# Swapping side chains in a minibinder against archaeal ATP synthase subunit F

The target is subunit F of an archaeal A-type ATP synthase.

Target sequence: MDEEYLDIVVVGDDLLIDGFRLAGIKKYYKVSDEKEAEELLSKLLGQTDISIIIILDKFLEKMDWRIKKRIELTAKPIVVAIPSKDGPIEEEISLAKLIKRALGFDILNSESNK

Starting binder: SREFRIIKREYKKLVAQLGEAAKEVRELVADGGLSEEEFRRRRREIKEKAAAILRPFAVLLAKYGAL

Nothing here is measured in a lab: the structures are predicted, and each effect is judged from how a model rates the interface.

## R26S/L54V/A58L

Binder R26, in helix 1, forms a salt bridge with target D7. In helix 2, L54 lies against target I54, V80 and I82, and A58 against I82. The mutant is predicted to be tolerated, and the starting design remains the current lead. S26 hydrogen-bonds to target S51 and K76, V54 loses I54, and L58 reaches P83 and I89. The gains may offset the losses.

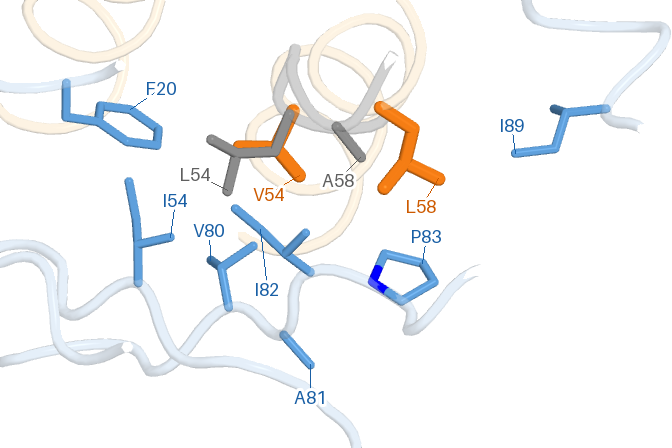
L54V and A58L near target I54, V80, I82 and I89, with old side chains gray, new ones orange and target residues blue. Only one of the repeated predictions is pictured each time, with dashes for its possible hydrogen bonds; the text goes by what most predictions agree on, which may be fewer bonds.

## E10F/A16M/L18Q

Along binder helix 1, E10 touches target F105, A16 grazes Y5, and L18 rests on F20. Computed binding goes down sharply, and the model cannot place the binder with confidence. Putting a polar amide beside target F20 is a plausible cause, though the swaps cannot be separated.

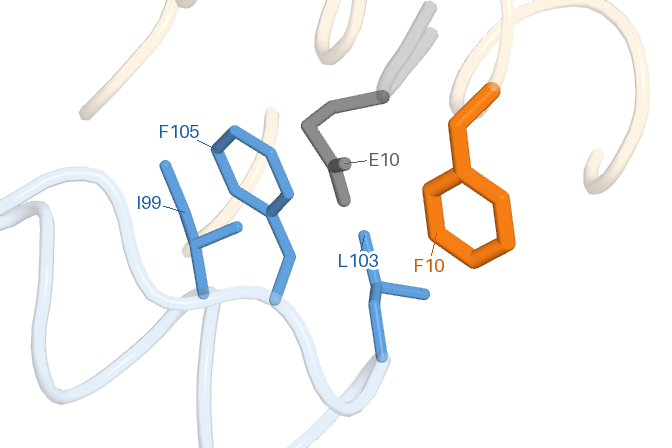
E10F, laid onto the earlier pose, with target I99, L103 and F105.

## V15F/V25I

Binder V15 sits among target Y5, F20, A23 and I25, while V25 meets S51, K76 and I78. Enlarging both is predicted to be harmless, and the lead stays. The ring at 15 trades target Y5 and F20 for I8 and G24, and the isoleucine keeps the valine's partners. Both sites seem to have spare room without rewarding bulk.

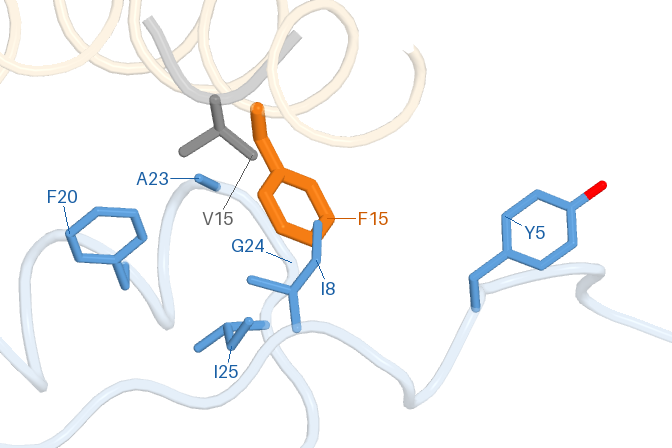
V15F among target Y5, I8, F20, A23 and I25.

## A16P/P56K

Binder A16 only brushes target Y5, and P56, in helix 2, has no lasting partner. This mutant scores far above the starting design and becomes the current lead.

Neither new residue adds a contact. Elsewhere, binder K47 gains a hydrogen bond to the backbone of target V79 and Y64 settles against L15 and D18, while binder K12 and V15 lose some packing. The effect looks indirect. Proline cannot donate a backbone hydrogen bond, so removing one may let helix 2 sit better, although another enters helix 1 at the same time.

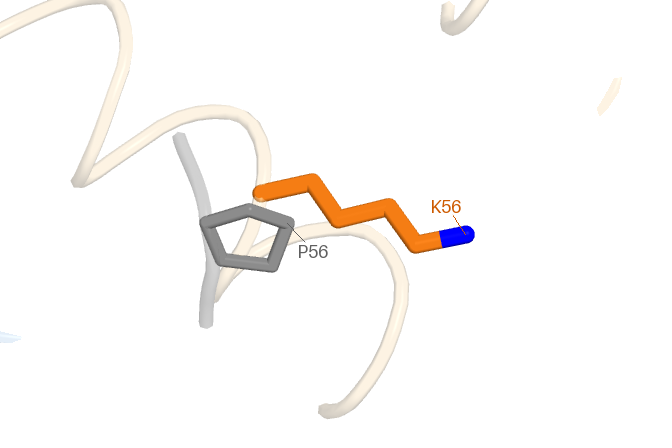
P56K, with the old binder laid onto the new pose and no target residue near enough to draw.

## I46T/L61Y

In binder helix 2, I46 lightly touches target I78, and L61 lies on L16 and G19. The pair is computed to be unfavorable and is dropped. T46 has no steady contact, while Y61 hydrogen-bonds to target D13 and meets L15, L16 and L56. The pose shifts and binder A58 leaves target I82, so accommodating the ring may cost more than its contacts return.

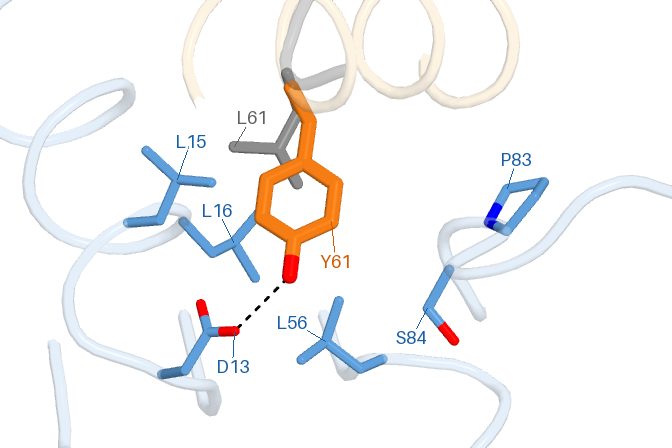
L61Y near target D13, L15, L16 and L56, with the old binder laid onto the new pose.

## G32P/A51R/Y64L

Binder G32 is in the loop between the helices, clear of the target. A51 skims target V80, and Y64 covers L15, D18 and L22. The result scores far below the current lead. R51 now leans on V80, but L64 keeps only a faint touch on L22. Losing the broad aromatic surface is a likely cost, and proline may also strain the loop.

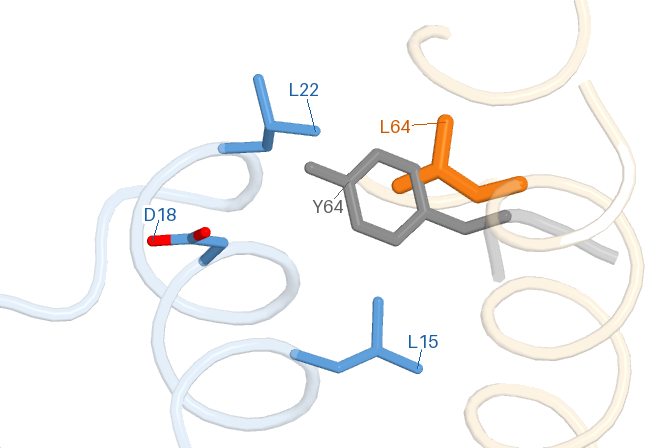
Y64L beside target L15, D18 and L22.

## F4L/R26M/A50M

Binder F4 contacts target L22, R26 pairs with D7, and A50 faces V80. These swaps are predicted to be severely damaging, leaving no reliable docking. Methionine at 26 can make neither arginine's salt bridge nor the hydrogen bonds serine offered. Crowding at 50 or the lost ring at 4 could matter as much.

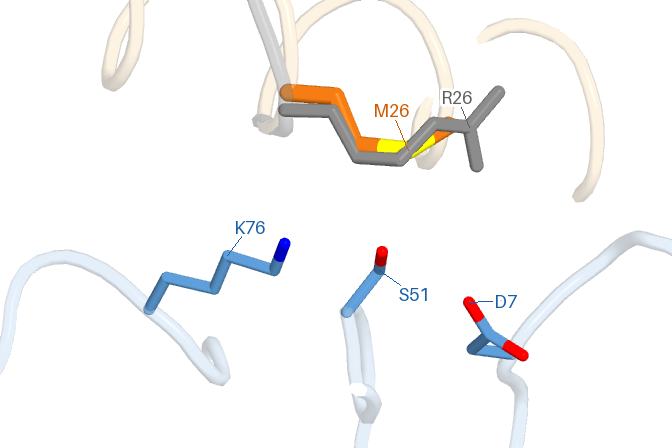
R26M with target D7, S51 and K76.

## Y11F/R43M/L61M

Binder Y11 lies across target G19, L22 and A23. R43 hydrogen-bonds to the backbone of target I71, T74 and A75 and touches I78, while L61 meets L16 and G19. Computed binding falls steeply.

The pose moves: F11 now faces target F20, A23 and I25, M43 makes only nonpolar contacts, and M61 hardly reaches the target. Binder K47 also loses its bond to target V79. Several small losses together may unseat the helices.

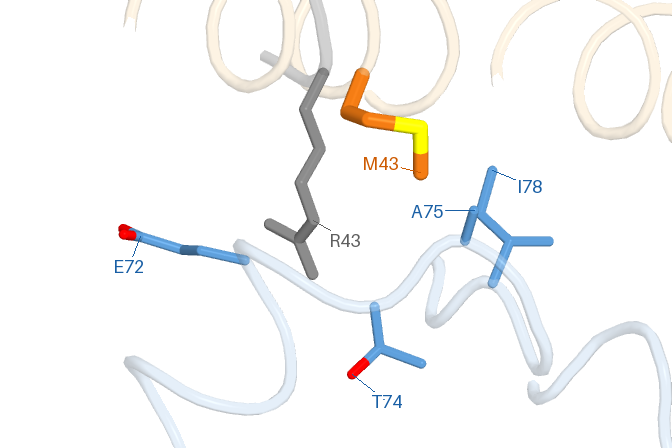
R43M near target T74, A75 and I78, with the old binder laid onto the new pose.

## L18Q/R43V

In the current lead, binder L18 makes only glancing contact with target I8, F20, I52 and I54, and R43 holds the backbone around T74. The combination is predicted to be very harmful, and no dependable complex emerges. L18Q has now accompanied this outcome twice, suggesting that the hydrophobic patch dislikes a polar neighbor. Valine, short and a poor helix former, may add trouble at 43.

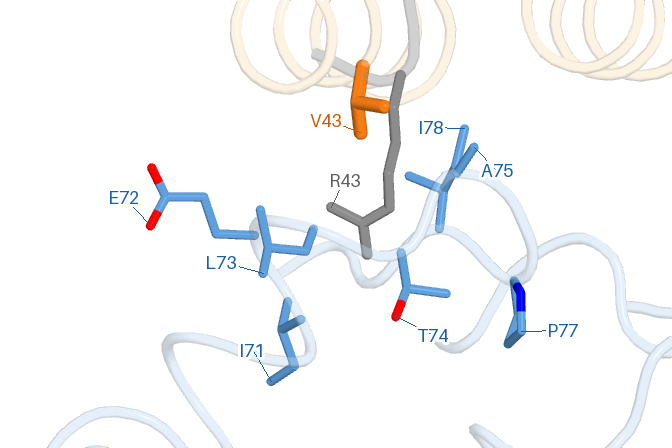
R43V beside target I71, T74, A75 and I78.

## L18A/R55P/A62I

Binder L18 borders the patch around target F20, R55 rests on P83, and A62 has no regular partner. The mutant scores far below the current lead, with its placement uncertain. Proline could disrupt helix 2. Still, both replacements of L18 coincide with a lost pose, so the leucine may support the interface or the binder's own fold more than its light contacts suggest.

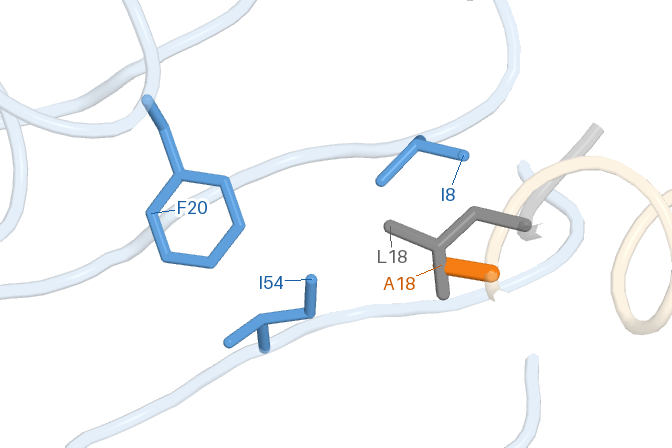
L18A with target I8, F20 and I54.

## E3I/G19K/A21V

In binder helix 1, E3 makes no lasting contact, G19 just reaches target Y5 and I8, and A21 grazes I52. The set is computed to be strongly unfavorable.

Locally it looks reasonable: K19 forms a salt bridge with target E4, V21 fits against I52, and I3 stays off the target. However, binder Y11 loses target G19, and Y64 loses L15 and D18. These contacts do not clearly explain so large a drop.

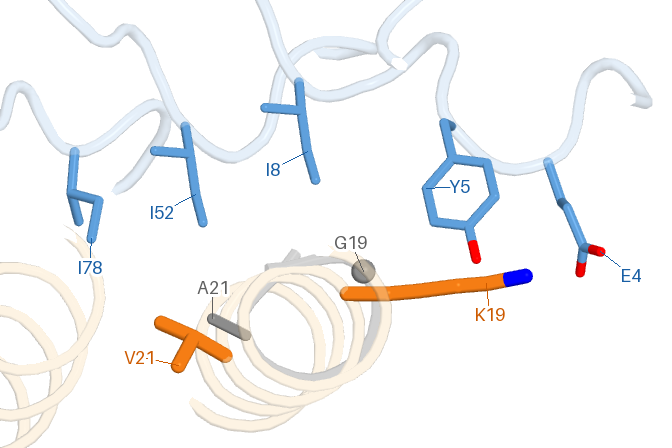
G19K and A21V near target E4, Y5, I8 and I52.

## A21G/L61K

Binder A21 sits at the edge of target I52, and L61 lies on L16 and G19. Computed binding goes down a long way. K61 forms a salt bridge with target D13 and touches L15 and L16, but binder K47 loses its bond to V79. Glycine may loosen helix 1, and a charge may be poorly suited to the target's leucines.

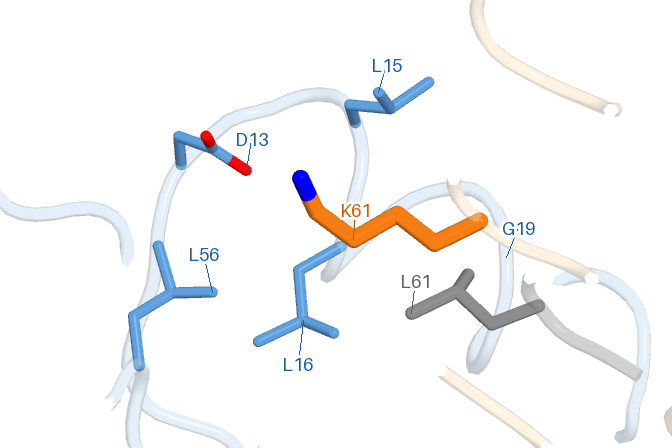
L61K among target D13, L15, L16 and G19.

## Y11R/F39M

Binder Y11 spans target G19, L22 and A23, and F39, in helix 2, touches A75. Replacing both rings leaves computed binding about level, so the lead is unchanged. R11 only skims its partners and M39 makes no steady contact. New contacts, including binder F57 with target G19, may compensate, and neither ring appears essential.

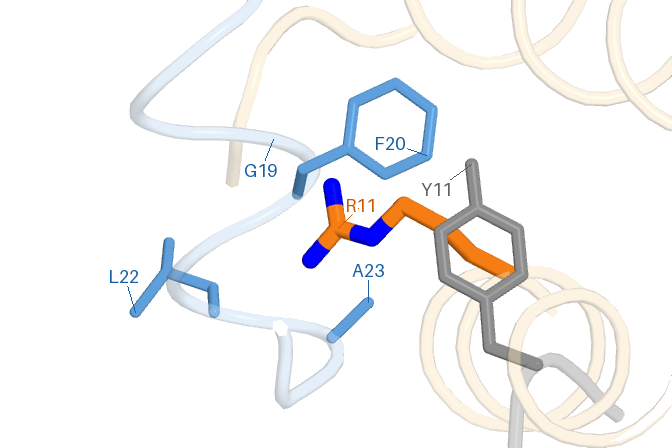
Y11R beside target G19, L22 and A23.

## Y11M/A21V/E37K

Binder Y11 again starts on target G19, L22 and A23, A21 is marginally in touch with I52, and E37, in helix 2, has no target partner. The mutant is predicted to be highly advantageous and becomes the current lead.

M11 keeps only target G19, V21 sits firmly on I52, and K37 stays free. Binder K12, V15 and F57 gain target A23, I25 and G19, respectively. A slimmer residue at 11 may let its neighbors close in, though arginine allowed some of this without a net gain. A21V has also appeared in an unfavorable mutant, so no single swap can take the credit.

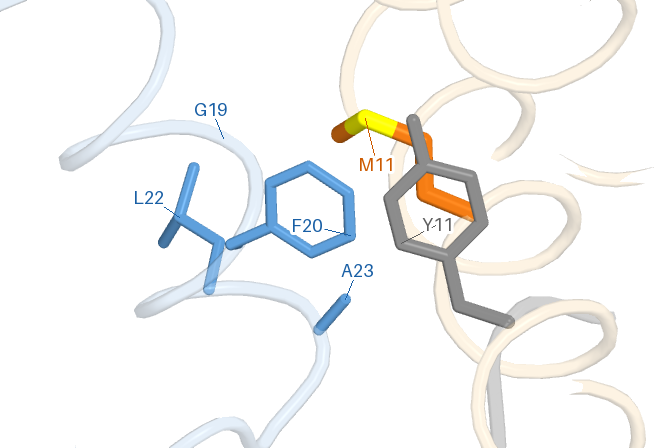
Y11M with target G19, F20, L22 and A23.

## P16A/G19K/G65A

Binder P16 grazes target Y5, G19 brushes Y5 and I8, and G65, near the end of helix 2, just reaches L15. The swaps are predicted to be tolerated but are not kept. A16 makes no steady contact, K19 meets target L6, and A65 rests on L15.

Proline at 16 looks dispensable here, which points tentatively to P56K for the earlier gain. G19K is evidently not harmful in every setting.

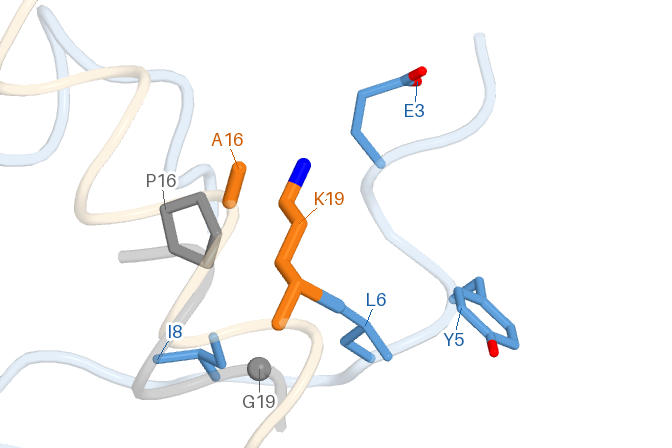
G19K and P16A near target E3, Y5, L6 and I8.

## A22V/F39M/A58V

Binder A22 nestles against target I8 and I52, F39 touches A75, and A58 meets I82 and P83. This mutant scores far below the current lead.

V22 spreads onto target E4, D7 and S51, M39 retreats from A75, and V58 keeps only I82. Binder R43 loses its bond to target A75 and its contact with I78. Since F39M and a leucine at 58 appeared in tolerated mutants, I suspect V22 acts as a wedge, though a branched valine at 58 could also disturb helix 2.

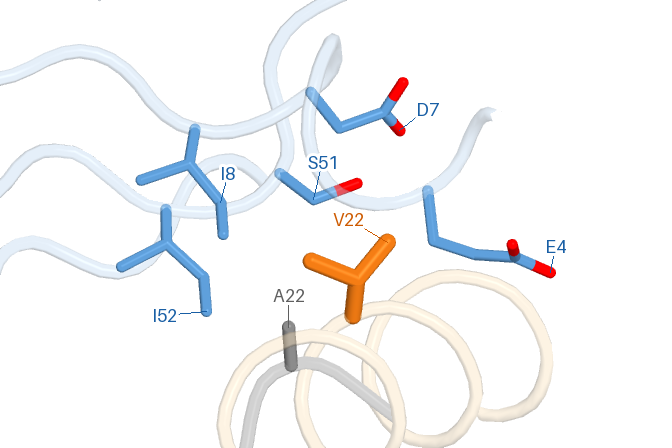
A22V among target E4, D7, I8, S51 and I52.

## F4Y/F57L/L60M

Binder F4 touches target L22, F57 covers G19, F20, A23 and I82, and L60 has no stable partner. The change is predicted to be severely damaging. Y4 retains L22 and M60 stays free, but L57 holds only F20. Nearby, binder A58 and L61 lose their target contacts. The ring at 57 probably seats this whole stretch by bridging the target's helix and strand.

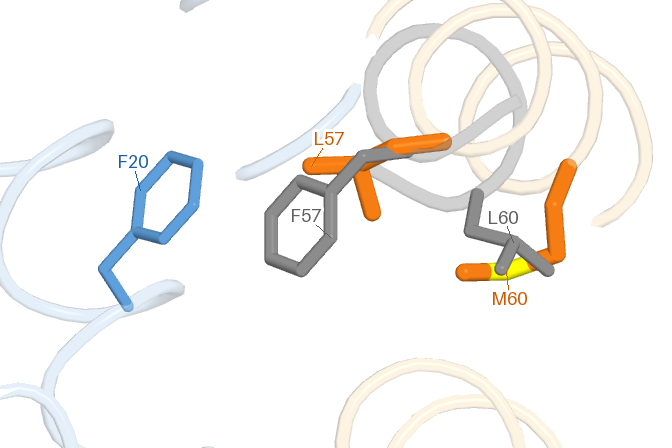
F57L beside target F20, with the old binder laid onto the new pose.

## G19E/R43M

Binder G19 lies near target Y5 and I8, and R43 bonds to the backbone of I71, T74 and A75. The mutant scores about the same as the current lead, which is retained.

E19 touches target Y5 but approaches the like-charged D7. M43 keeps I78 without the hydrogen bonds, and binder K47 loses its bond to V79. The contacts do not explain this tolerance, but those bonds are apparently not essential in this lead.

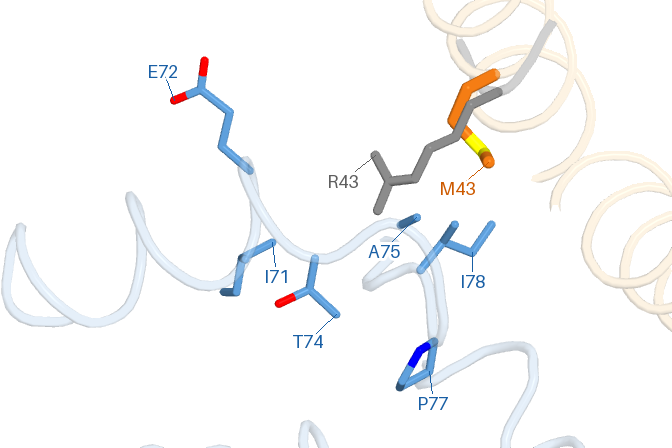
R43M with target I71, T74, A75 and I78.

## P16A/V21A/L61Q

Binder P16 skims target Y5, V21 rests on I52, and L61 lies against L15 and L16. Together the swaps are predicted to be harmless, with no gain, and the lead stands.

A16 still grazes Y5, A21 eases off I52, and Q61 hydrogen-bonds to the backbone of L15 and L16. Those bonds may repay the lost packing, so position 61 need not be strictly hydrophobic. Valine at 21 also seems optional here.

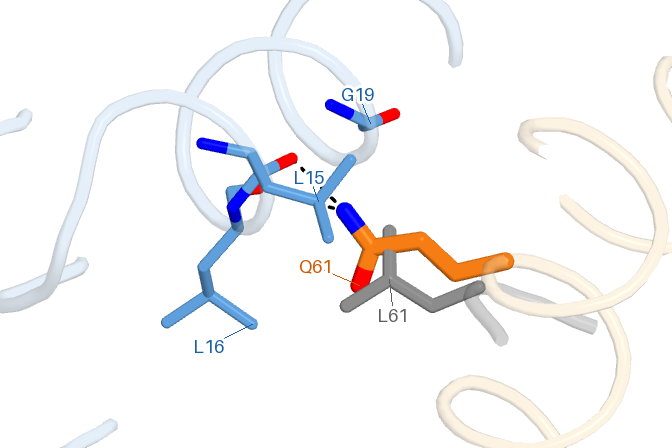
L61Q beside target L15, L16 and G19.

## The resulting binder

The best design carries Y11M/A16P/A21V/E37K/P56K. It scores far above the start, and its predicted interface is confident.

Final binder: SREFRIIKREMKKLVPQLGEVAKEVRELVADGGLSEKEFRRRRREIKEKAAAILRKFAVLLAKYGAL

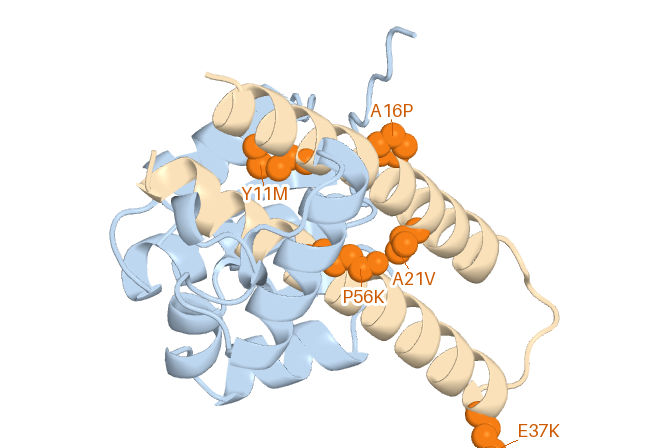
The whole final complex, with the target pale blue, the binder pale orange and side chains that differ from the start as orange spheres.

## What this target wants

The predictions favor two helices covering a largely hydrophobic surface, though the mixed swaps make each assignment an inference. At the center, they favor aromatic binder F57 over target G19, F20, A23 and I82, and an aliphatic residue at 54 against V80 and I82. Binder position 22 seems best kept small against target I8 and I52, with leucine retained at 18.

Binder V15 and V25 add hydrophobic contact and accept larger side chains. Beside the target helix, the favored design has methionine at 11, tyrosine at 64, and leucine at 61, where glutamine is also tolerated. Binder R26, R43 and K47 supply polar contacts to target D7 and the target backbone, but each contact can be lost in some setting. Position 56 appears to suit lysine better than proline.

The predictions argue against replacing binder L18, shrinking F57 or Y64, crowding position 22, putting glycine at 21, or placing tyrosine or lysine at 61. A new salt bridge or extra contact often fails to raise computed binding when neighboring residues lose their hold.